# Side-chain requirements of a nanobody designed against a RelE/StbE toxin

An arginine on a β-strand distinguished the binding site on the target, a bacterial type II toxin-antitoxin mRNA interferase of the RelE/StbE family. All three complementarity-determining regions (CDRs) of the starting nanobody met this one residue. The structures and binding effects described here came from computation rather than measurement.

Target sequence: MIYSVKFTHQAEEDIVRLDKPIAQHVSNKIDWLSQSIEYITPFPFGDKYKGKYKLRVGDWRVIYSFEHTTQIITVYAVRHRSEVYKI

Starting nanobody: QVQLQESGGGVVGPGGSLRLACAFSGRTFSDYEFAWFRQTPGEERDFVAAIDDTGRYTSYGDFVEGRFTITRDNAKNTVNLQMNFLKPEDTADYYCAAETEATGGARNAYWGQGTQVTVSS

Co-folded model of the target and the binder:
């Protein structure tokens, strides 16, 4: 099953600010996530992102949630690991 | 196949210390980020601490208040949680979790079975 992907305004801004090769790598992994979400164990992370999960993409982390009943993944942010860990 | 095994839990008085260990095997340890979570019955898991694959970056839950330290030892393929100044509120099952970047069809995340920490007066 392939989930639909929605982006918050913040997530869109985050992706636009990435260097083009990084943005492509992030986009490819989000596509992978949309095809794989039913078969993986989502990884929760940190107090700042309570109720959300992270997807590791190189030095970057995609912050997302998902809903099985609507089959929607919502991407909230794309942040560098140094920002994710220090908070 | 990836395996995570926690150890080092036990019973300790308030203000005491425990050192938890998470032994990792089955894949390349240095490819993984690690985290500790804790859970009390009837509640969701709370974030305790995390360490990235290089060991350079760490993060802690707000309740930790500088009392715990996460480390990794690449020579022993272990992650440790040093817990100092323990409080009754720290009583929980403590779980180790590991994540790497997904490549193809392999699982990217794993959880251990947990180790119980009990802080009693």
């Amino acid at each position: 099953m392939i989930y639909s992907v929605k982006f918050t305004h913040q997530a869109e801004e985050d992706i636009v600010r990435l260097d083009k090769p990084i943005a492509q790598h992030v986009s490819n992994k989000i596509d992978w996530l949309s095809q794989s979400i039913e078969y993986i164990t989502p990884f929760p992370f940190g107090d700042k992102y309570k109720g959300k999960y992270k997807l590791r993409v190189g030095d970057w982390r995609v912050i997302y949630s998902f809903e099985h009943t609507t089959q929607i993944i919502t991407v909230y942010a794309v942040r560098h690991r140094s920002e994710v860990y220090k908070i | 196949q990836v395996q995570l095994q926690e150890s080092g839990g036990g019973v300790v008085g308030p203000g005491g210390s425990l050192r938890l260990a998470c032994a990792f095997s089955g894949r390349t340890f240095s490819d993984y980020e690690f985290a500790w979570f804790r859970q009390t019955p009837g509640e969701e898991r709370d974030f305790v601490a995390a360490i990235d694959d290089t060991g350079r970056y760490t993060s802690y839950g707000d309740f930790v208040e500088g009392r715990f330290t996460i480390t990794r030892d690449n020579a022993k393929n272990t992650v440790n949680l040093q817990m100092n100044f323990l409080k009754p509120e720290d009583t929980a099952d403590y779980y180790c979790a590991a994540e790497t970047e997904a490549t193809g069809g392999a699982r990217n995340a794993y959880w251990g079975q947990g180790t119980q920490v009990t802080v009693s007066s």

Residues were numbered sequentially along each chain, without an antibody numbering scheme. Acidic nanobody side chains faced that arginine, R56, and the target's K29, K54, R61 and R81, while other residues lay against its aromatic F43, W32 and Y85. Each mutant was compared with the parent sequence, meaning the best design up to that point.

## 1. D53R+E101D

The D53R+E101D form of the binder was predicted to grip the target far less tightly. In the parent, D53 of CDR2 formed salt bridges with target R56 and R81, and E101 of CDR3 with target K29. The mutant could not be placed reliably. An arginine facing two arginines plausibly caused repulsion, although the mutations were not separated here.

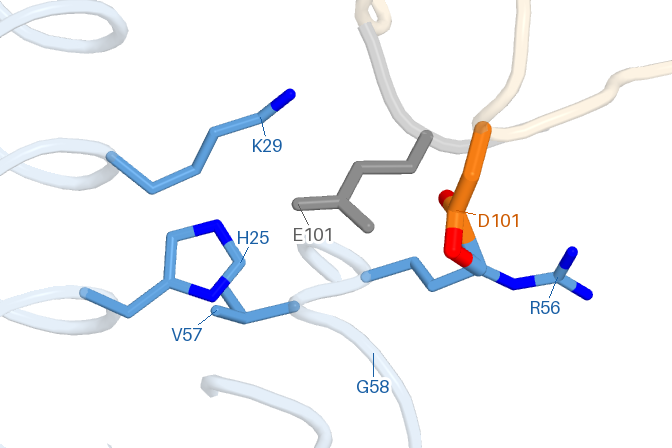
E101D, with the old side chain in gray, the new in orange, and target H25, K29, R56, V57 and G58 in blue. Throughout, dashed lines are the polar contacts of just the one model drawn; the text goes by what most predictions agree on, which may be fewer bonds.

## 2. E33Q+E99P

On evaluation, E33Q+E99P was predicted to bind far more weakly than the parent sequence. E33 in CDR1 had paired with target K54 and R61, and E99 in CDR3 with the same lysine. No dependable complex emerged, perhaps because both charges were lost or because proline distorted CDR3.

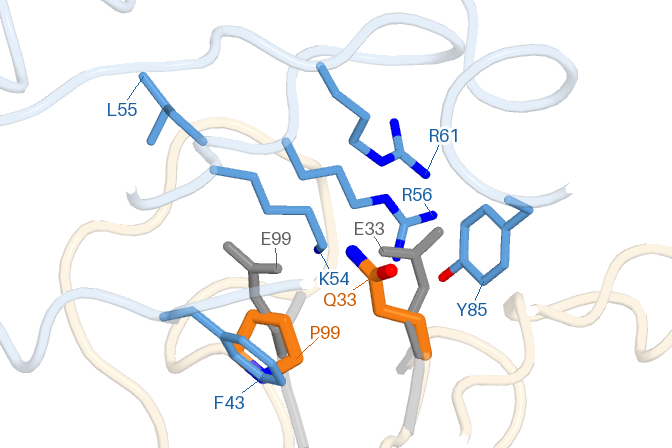
E33Q+E99P laid onto the parent's pose, near target F43, K54, R56, R61 and Y85.

## 3. E33D

Against the target, E33D made for a better predicted binder and became the parent sequence. The shorter acid gave up packing and a hydrogen bond with target Y85, but kept the salt bridges to K54 and R61 and added one to R56. Binder E99 also gained a hydrogen bond to the R56 backbone. Aspartate apparently fitted this basic cluster better.

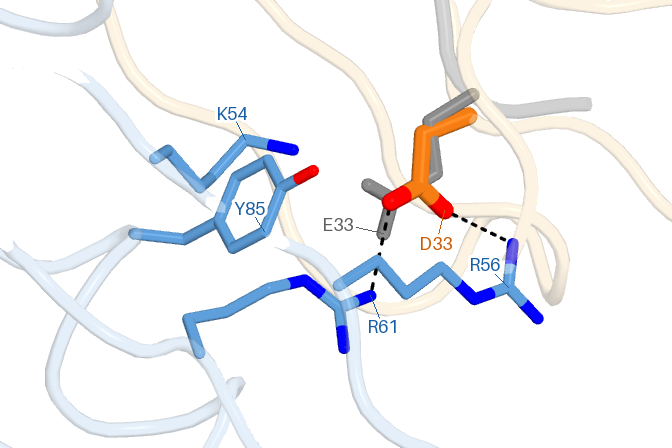
E33D among target K54, R56, R61 and Y85.

## 4. E99I

Our model suggested that E99I severely hindered recognition of the target. The glutamate had rested on target F43, paired with K54 and hydrogen-bonded to the R56 backbone. Isoleucine could supply neither polar interaction, which probably explained why no convincing binding mode remained.

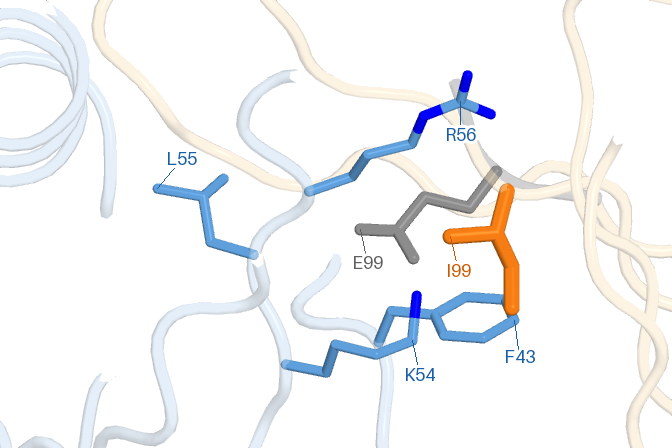
E99I laid onto the parent's pose, beside target F43, K54, L55 and R56.

## 5. I51V+Y57S

In a word, the prediction for I51V+Y57S was worse. Within CDR2, Y57 had lain against target R81, S82 and Y85, which serine only grazed, and valine lost the marginal contact of I51 with Y85. The salt bridge from binder D52 to target R81 also disappeared, as did packing by binder D33 and A109. Removal of the ring seemed the likelier cause, but was not tested alone.

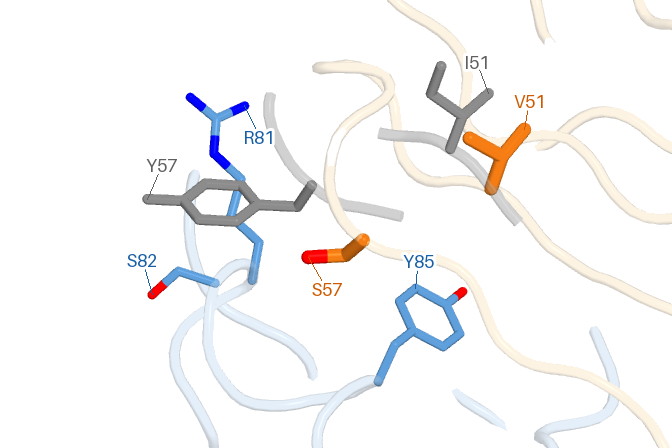
I51V+Y57S near target R81, S82 and Y85.

## 6. D53L+T54K

The D53L+T54K form was expected to hold the target less tightly. Leucine touched target R81 but could not replace the aspartate's salt bridges to R56 and R81. Where T54 had merely brushed R81, lysine brought a like charge close, and binder D33 lost its hold on R56. Both mutations plausibly weakened charge complementarity.

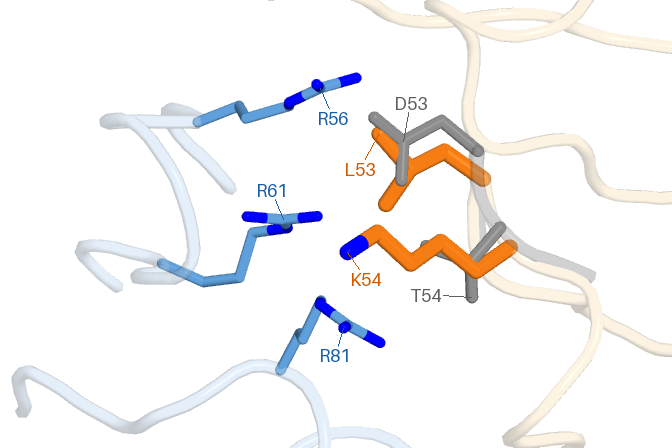
D53L+T54K facing target R56, R61 and R81.

## 7. D31E+D52W

When evaluated, D31E+D52W showed much weaker computed binding than the parent sequence, with no reliable placement. D31 in CDR1 had bonded to target R56 through its backbone, which glutamate could in principle also do. D52 in CDR2 had paired with target R81 and lain against Y85, so a bulky, uncharged tryptophan there was the more likely, though unproven, cause.

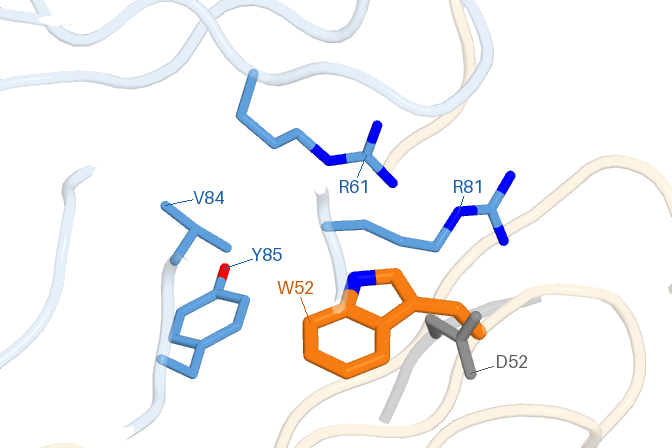
D52W near target R61, R81, V84 and Y85.

## 8. Y57L

Y57L made for a worse binder in the model. Leucine preserved the tyrosine's packing against target R81 and Y85 but no longer reached S82. Together with the earlier serine mutant, this suggested that a broad aromatic ring covered the patch better than smaller side chains.

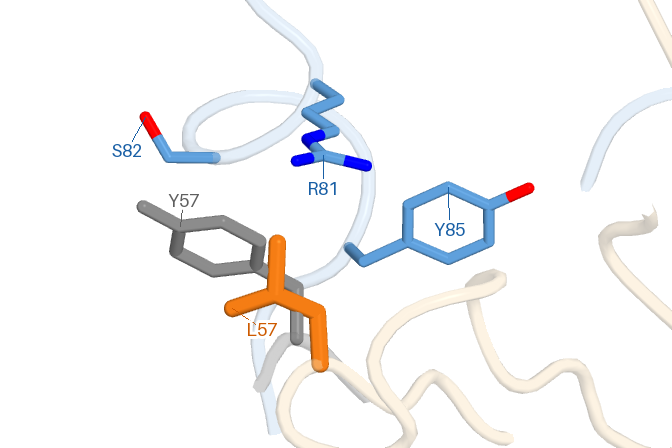
Y57L beside target R81, S82 and Y85.

## 9. R107D

Our model indicated that R107D enhanced recognition, and it joined E33D in the parent sequence. Neither residue at this CDR3 position touched the target consistently, and the only new contact was packing of binder E99 against target K54. Direct contacts thus explained little, although longer-range attraction to the basic site may have contributed.

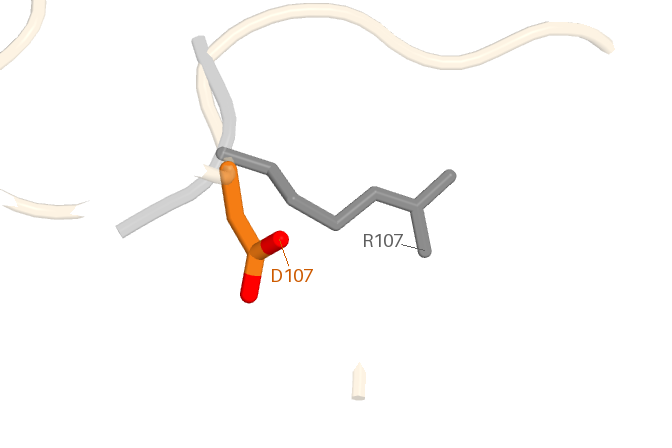
R107D, with no target residue near enough to be drawn.

## 10. D53Y+T100V

Put briefly, the prediction for D53Y+T100V was far better, and both mutations were carried forward. Tyrosine exchanged the salt bridges to target R56 and R81 for packing against R81, while V100 in CDR3, like the threonine before it, scarcely met R56.

The nanobody also shifted. Its D31 backbone gained a hydrogen bond to target R81, framework F37 moved from target P44 to T41, framework F47 settled on P44, and binder D33 released R56. Aromatic rings pack well against arginine, which may have favored this arrangement, but neither mutation could be credited alone.

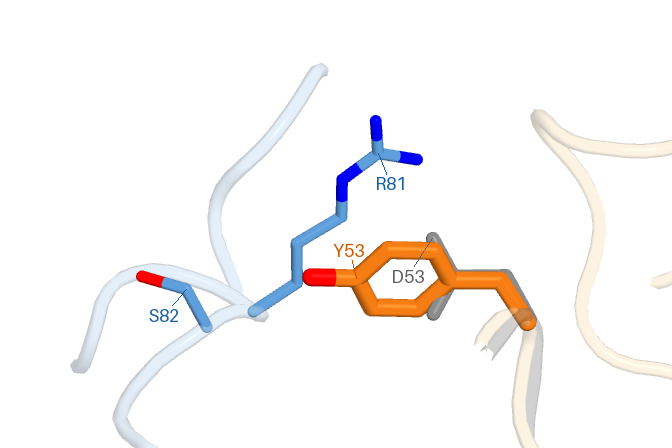
D53Y near target R81 and S82, with the old binder laid onto the new pose.

## 11. E101W

The E101W form was predicted to grip the target much less tightly. Glutamate had formed a salt bridge with target K29, hydrogen-bonded to H25 and the G58 backbone, and lain against V57. The mutant had no well-defined complex, presumably because a large indole could not satisfy these polar partners.

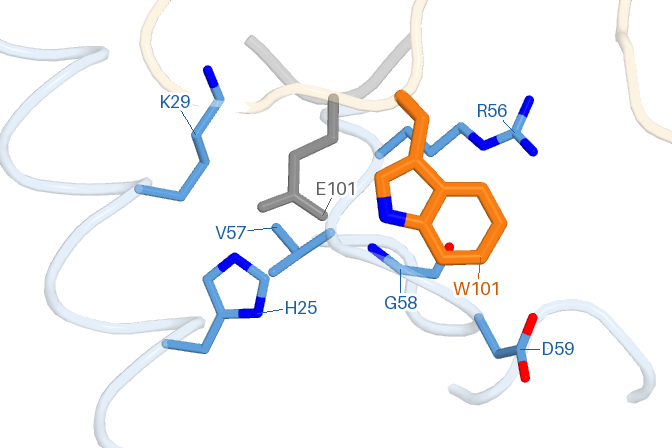
E101W among target H25, K29, V57 and G58.

## 12. E101D

Evaluated alone, E101D was predicted to bind about as strongly as the parent sequence and was not retained. Aspartate kept the bonds to target H25, K29 and G58, and binder T103 gained a hydrogen bond to H25. This tolerance pointed to D53R as the damaging mutation in the first mutant, although the parent had since changed.

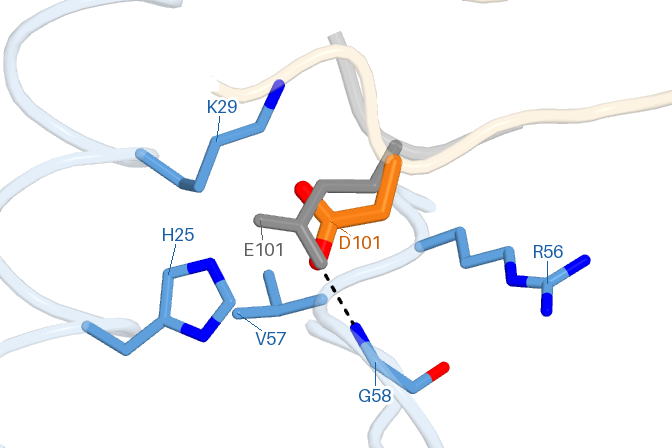
E101D beside target H25, K29, R56, V57 and G58.

## 13. E99Q

Against the target, E99Q made for a far worse predicted binder, which could not be positioned with confidence. Glutamine has nearly the shape of glutamate and can still form hydrogen bonds, but not the salt bridge to target K54. As with isoleucine and proline, the missing charge offered the simplest explanation.

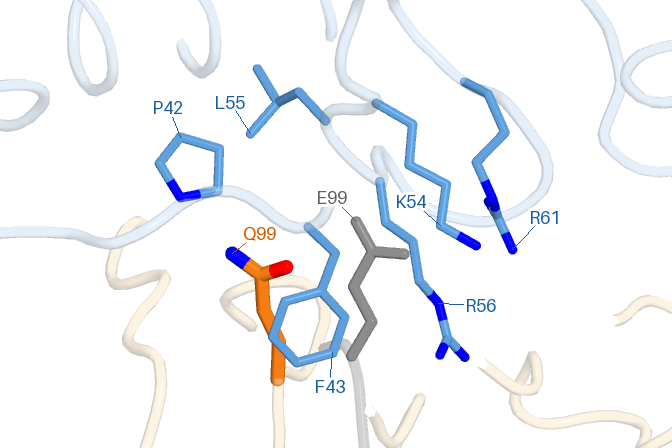
E99Q near target F43, K54, R56 and R61.

## 14. D33N

Our model suggested that D33N strongly impaired recognition. The parent's aspartate bridged target K54 and R61, whereas its neutral counterpart yielded no trustworthy complex. Because the two are almost equal in size, the result implied a need for negative charge here too.

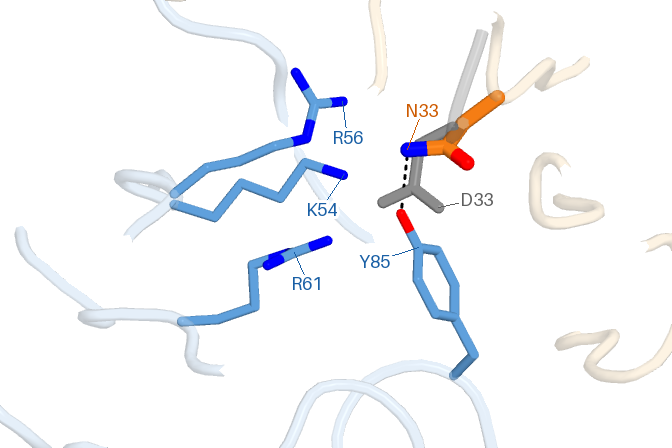
D33N facing target K54, R56, R61 and Y85.

## 15. E101Y

The computed verdict on E101Y was, in short, far worse. The glutamate's network with target H25, K29 and G58 gave way to an uncertain placement. Tyrosine thus behaved like tryptophan, although loss of charge could not be distinguished from excess bulk.

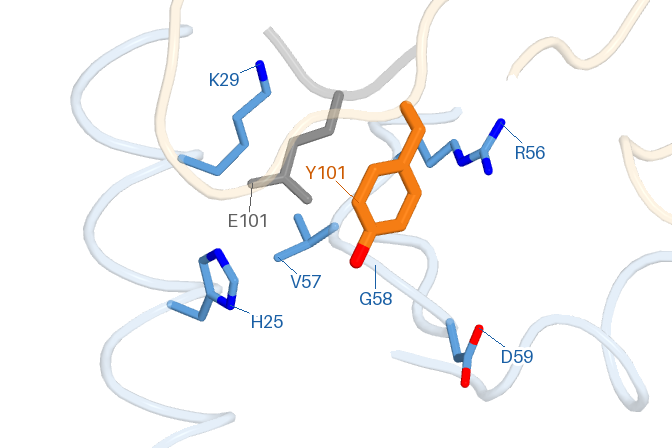
E101Y among target H25, K29, V57 and G58.

## 16. Y53I

The Y53I form was expected to hold the target far less tightly. Isoleucine still touched target R81, but the binder lost the hydrogen bond from D31 to R81, the salt bridge from D33 to R61 and the packing of A97 against F43. The tyrosine ring appeared to support the wider interface in a way that a branched aliphatic group did not.

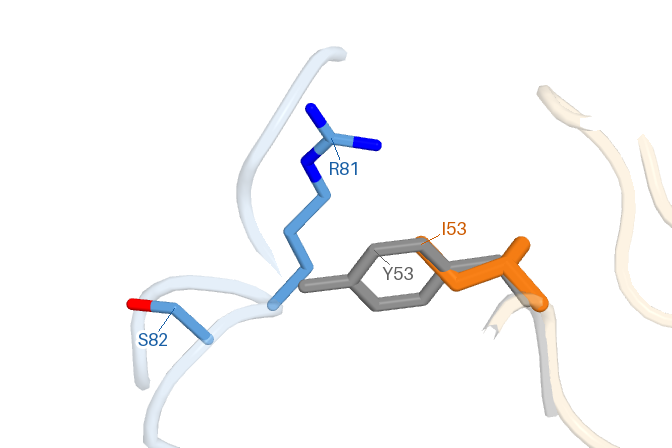
Y53I beside target R81 and S82.

## 17. Y53D+V100S

On evaluation, Y53D+V100S was predicted to bind much more weakly than the parent sequence. Aspartate recovered its salt bridges to target R56 and R81, while serine, like valine, hardly touched R56. The nanobody shifted back, restoring its D33 contacts with target R56 but losing those of D31 with R81, F37 with T41 and F47 with P44. Additional salt bridges apparently did not compensate, though the serine may have shared responsibility.

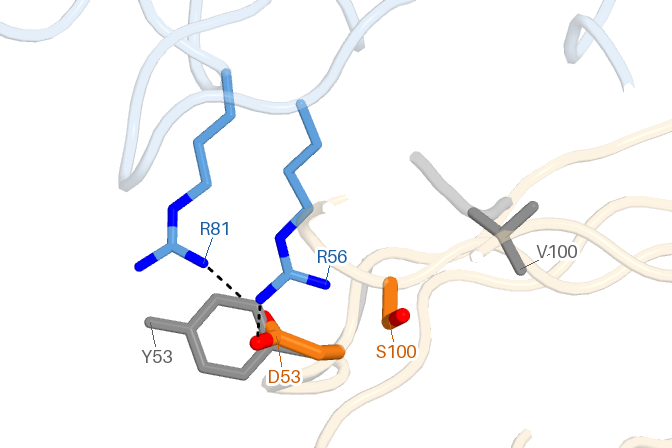
Y53D+V100S near target R56 and R81, with the old binder laid onto the new pose.

## The resulting design and the target's preferences

The best design, E33D+D53Y+T100V+R107D, was predicted to bind far better than the starting nanobody, and its interface was modelled with confidence.

Final sequence: QVQLQESGGGVVGPGGSLRLACAFSGRTFSDYDFAWFRQTPGEERDFVAAIDYTGRYTSYGDFVEGRFTITRDNAKNTVNLQMNFLKPEDTADYYCAAEVEATGGADNAYWGQGTQVTVSS

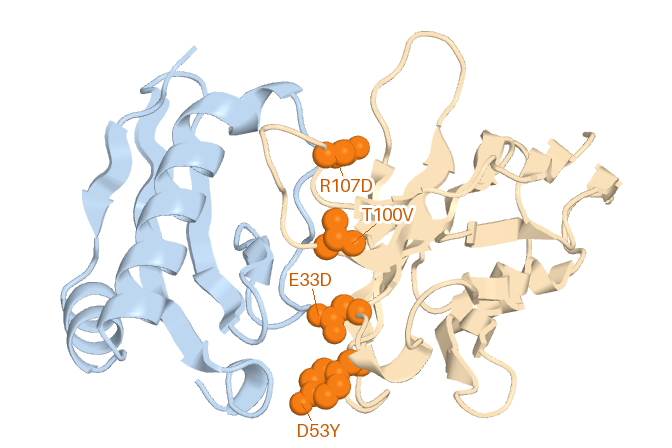
The final complex, with the target in pale blue, the binder in pale orange and side chains that differ from the start as orange spheres.

The predictions favored acids at three binder positions: aspartate over glutamate at 33, facing target K54 and R61; glutamate at 99, between target K54 and F43; and either acid at 101, facing target H25 and K29. They disfavored neutral replacements at 33 and 99, even closely matched amides, and aromatic rings at 101. Aspartate was also preferred to arginine at 107, outside the direct interface.

Around target R81 and Y85, the predictions favored tyrosines at binder positions 53 and 57 over aliphatic side chains. Mutants with positive charge at 53 or 54, or tryptophan at 52, fared poorly, though each carried two mutations, and the contribution of V100 was never isolated. Overall, the model preferred a binder that met the target's K29, K54 and R61 with carboxylates, covered its F43 with nonpolar residues, and laid aromatic rings against its R81 and Y85.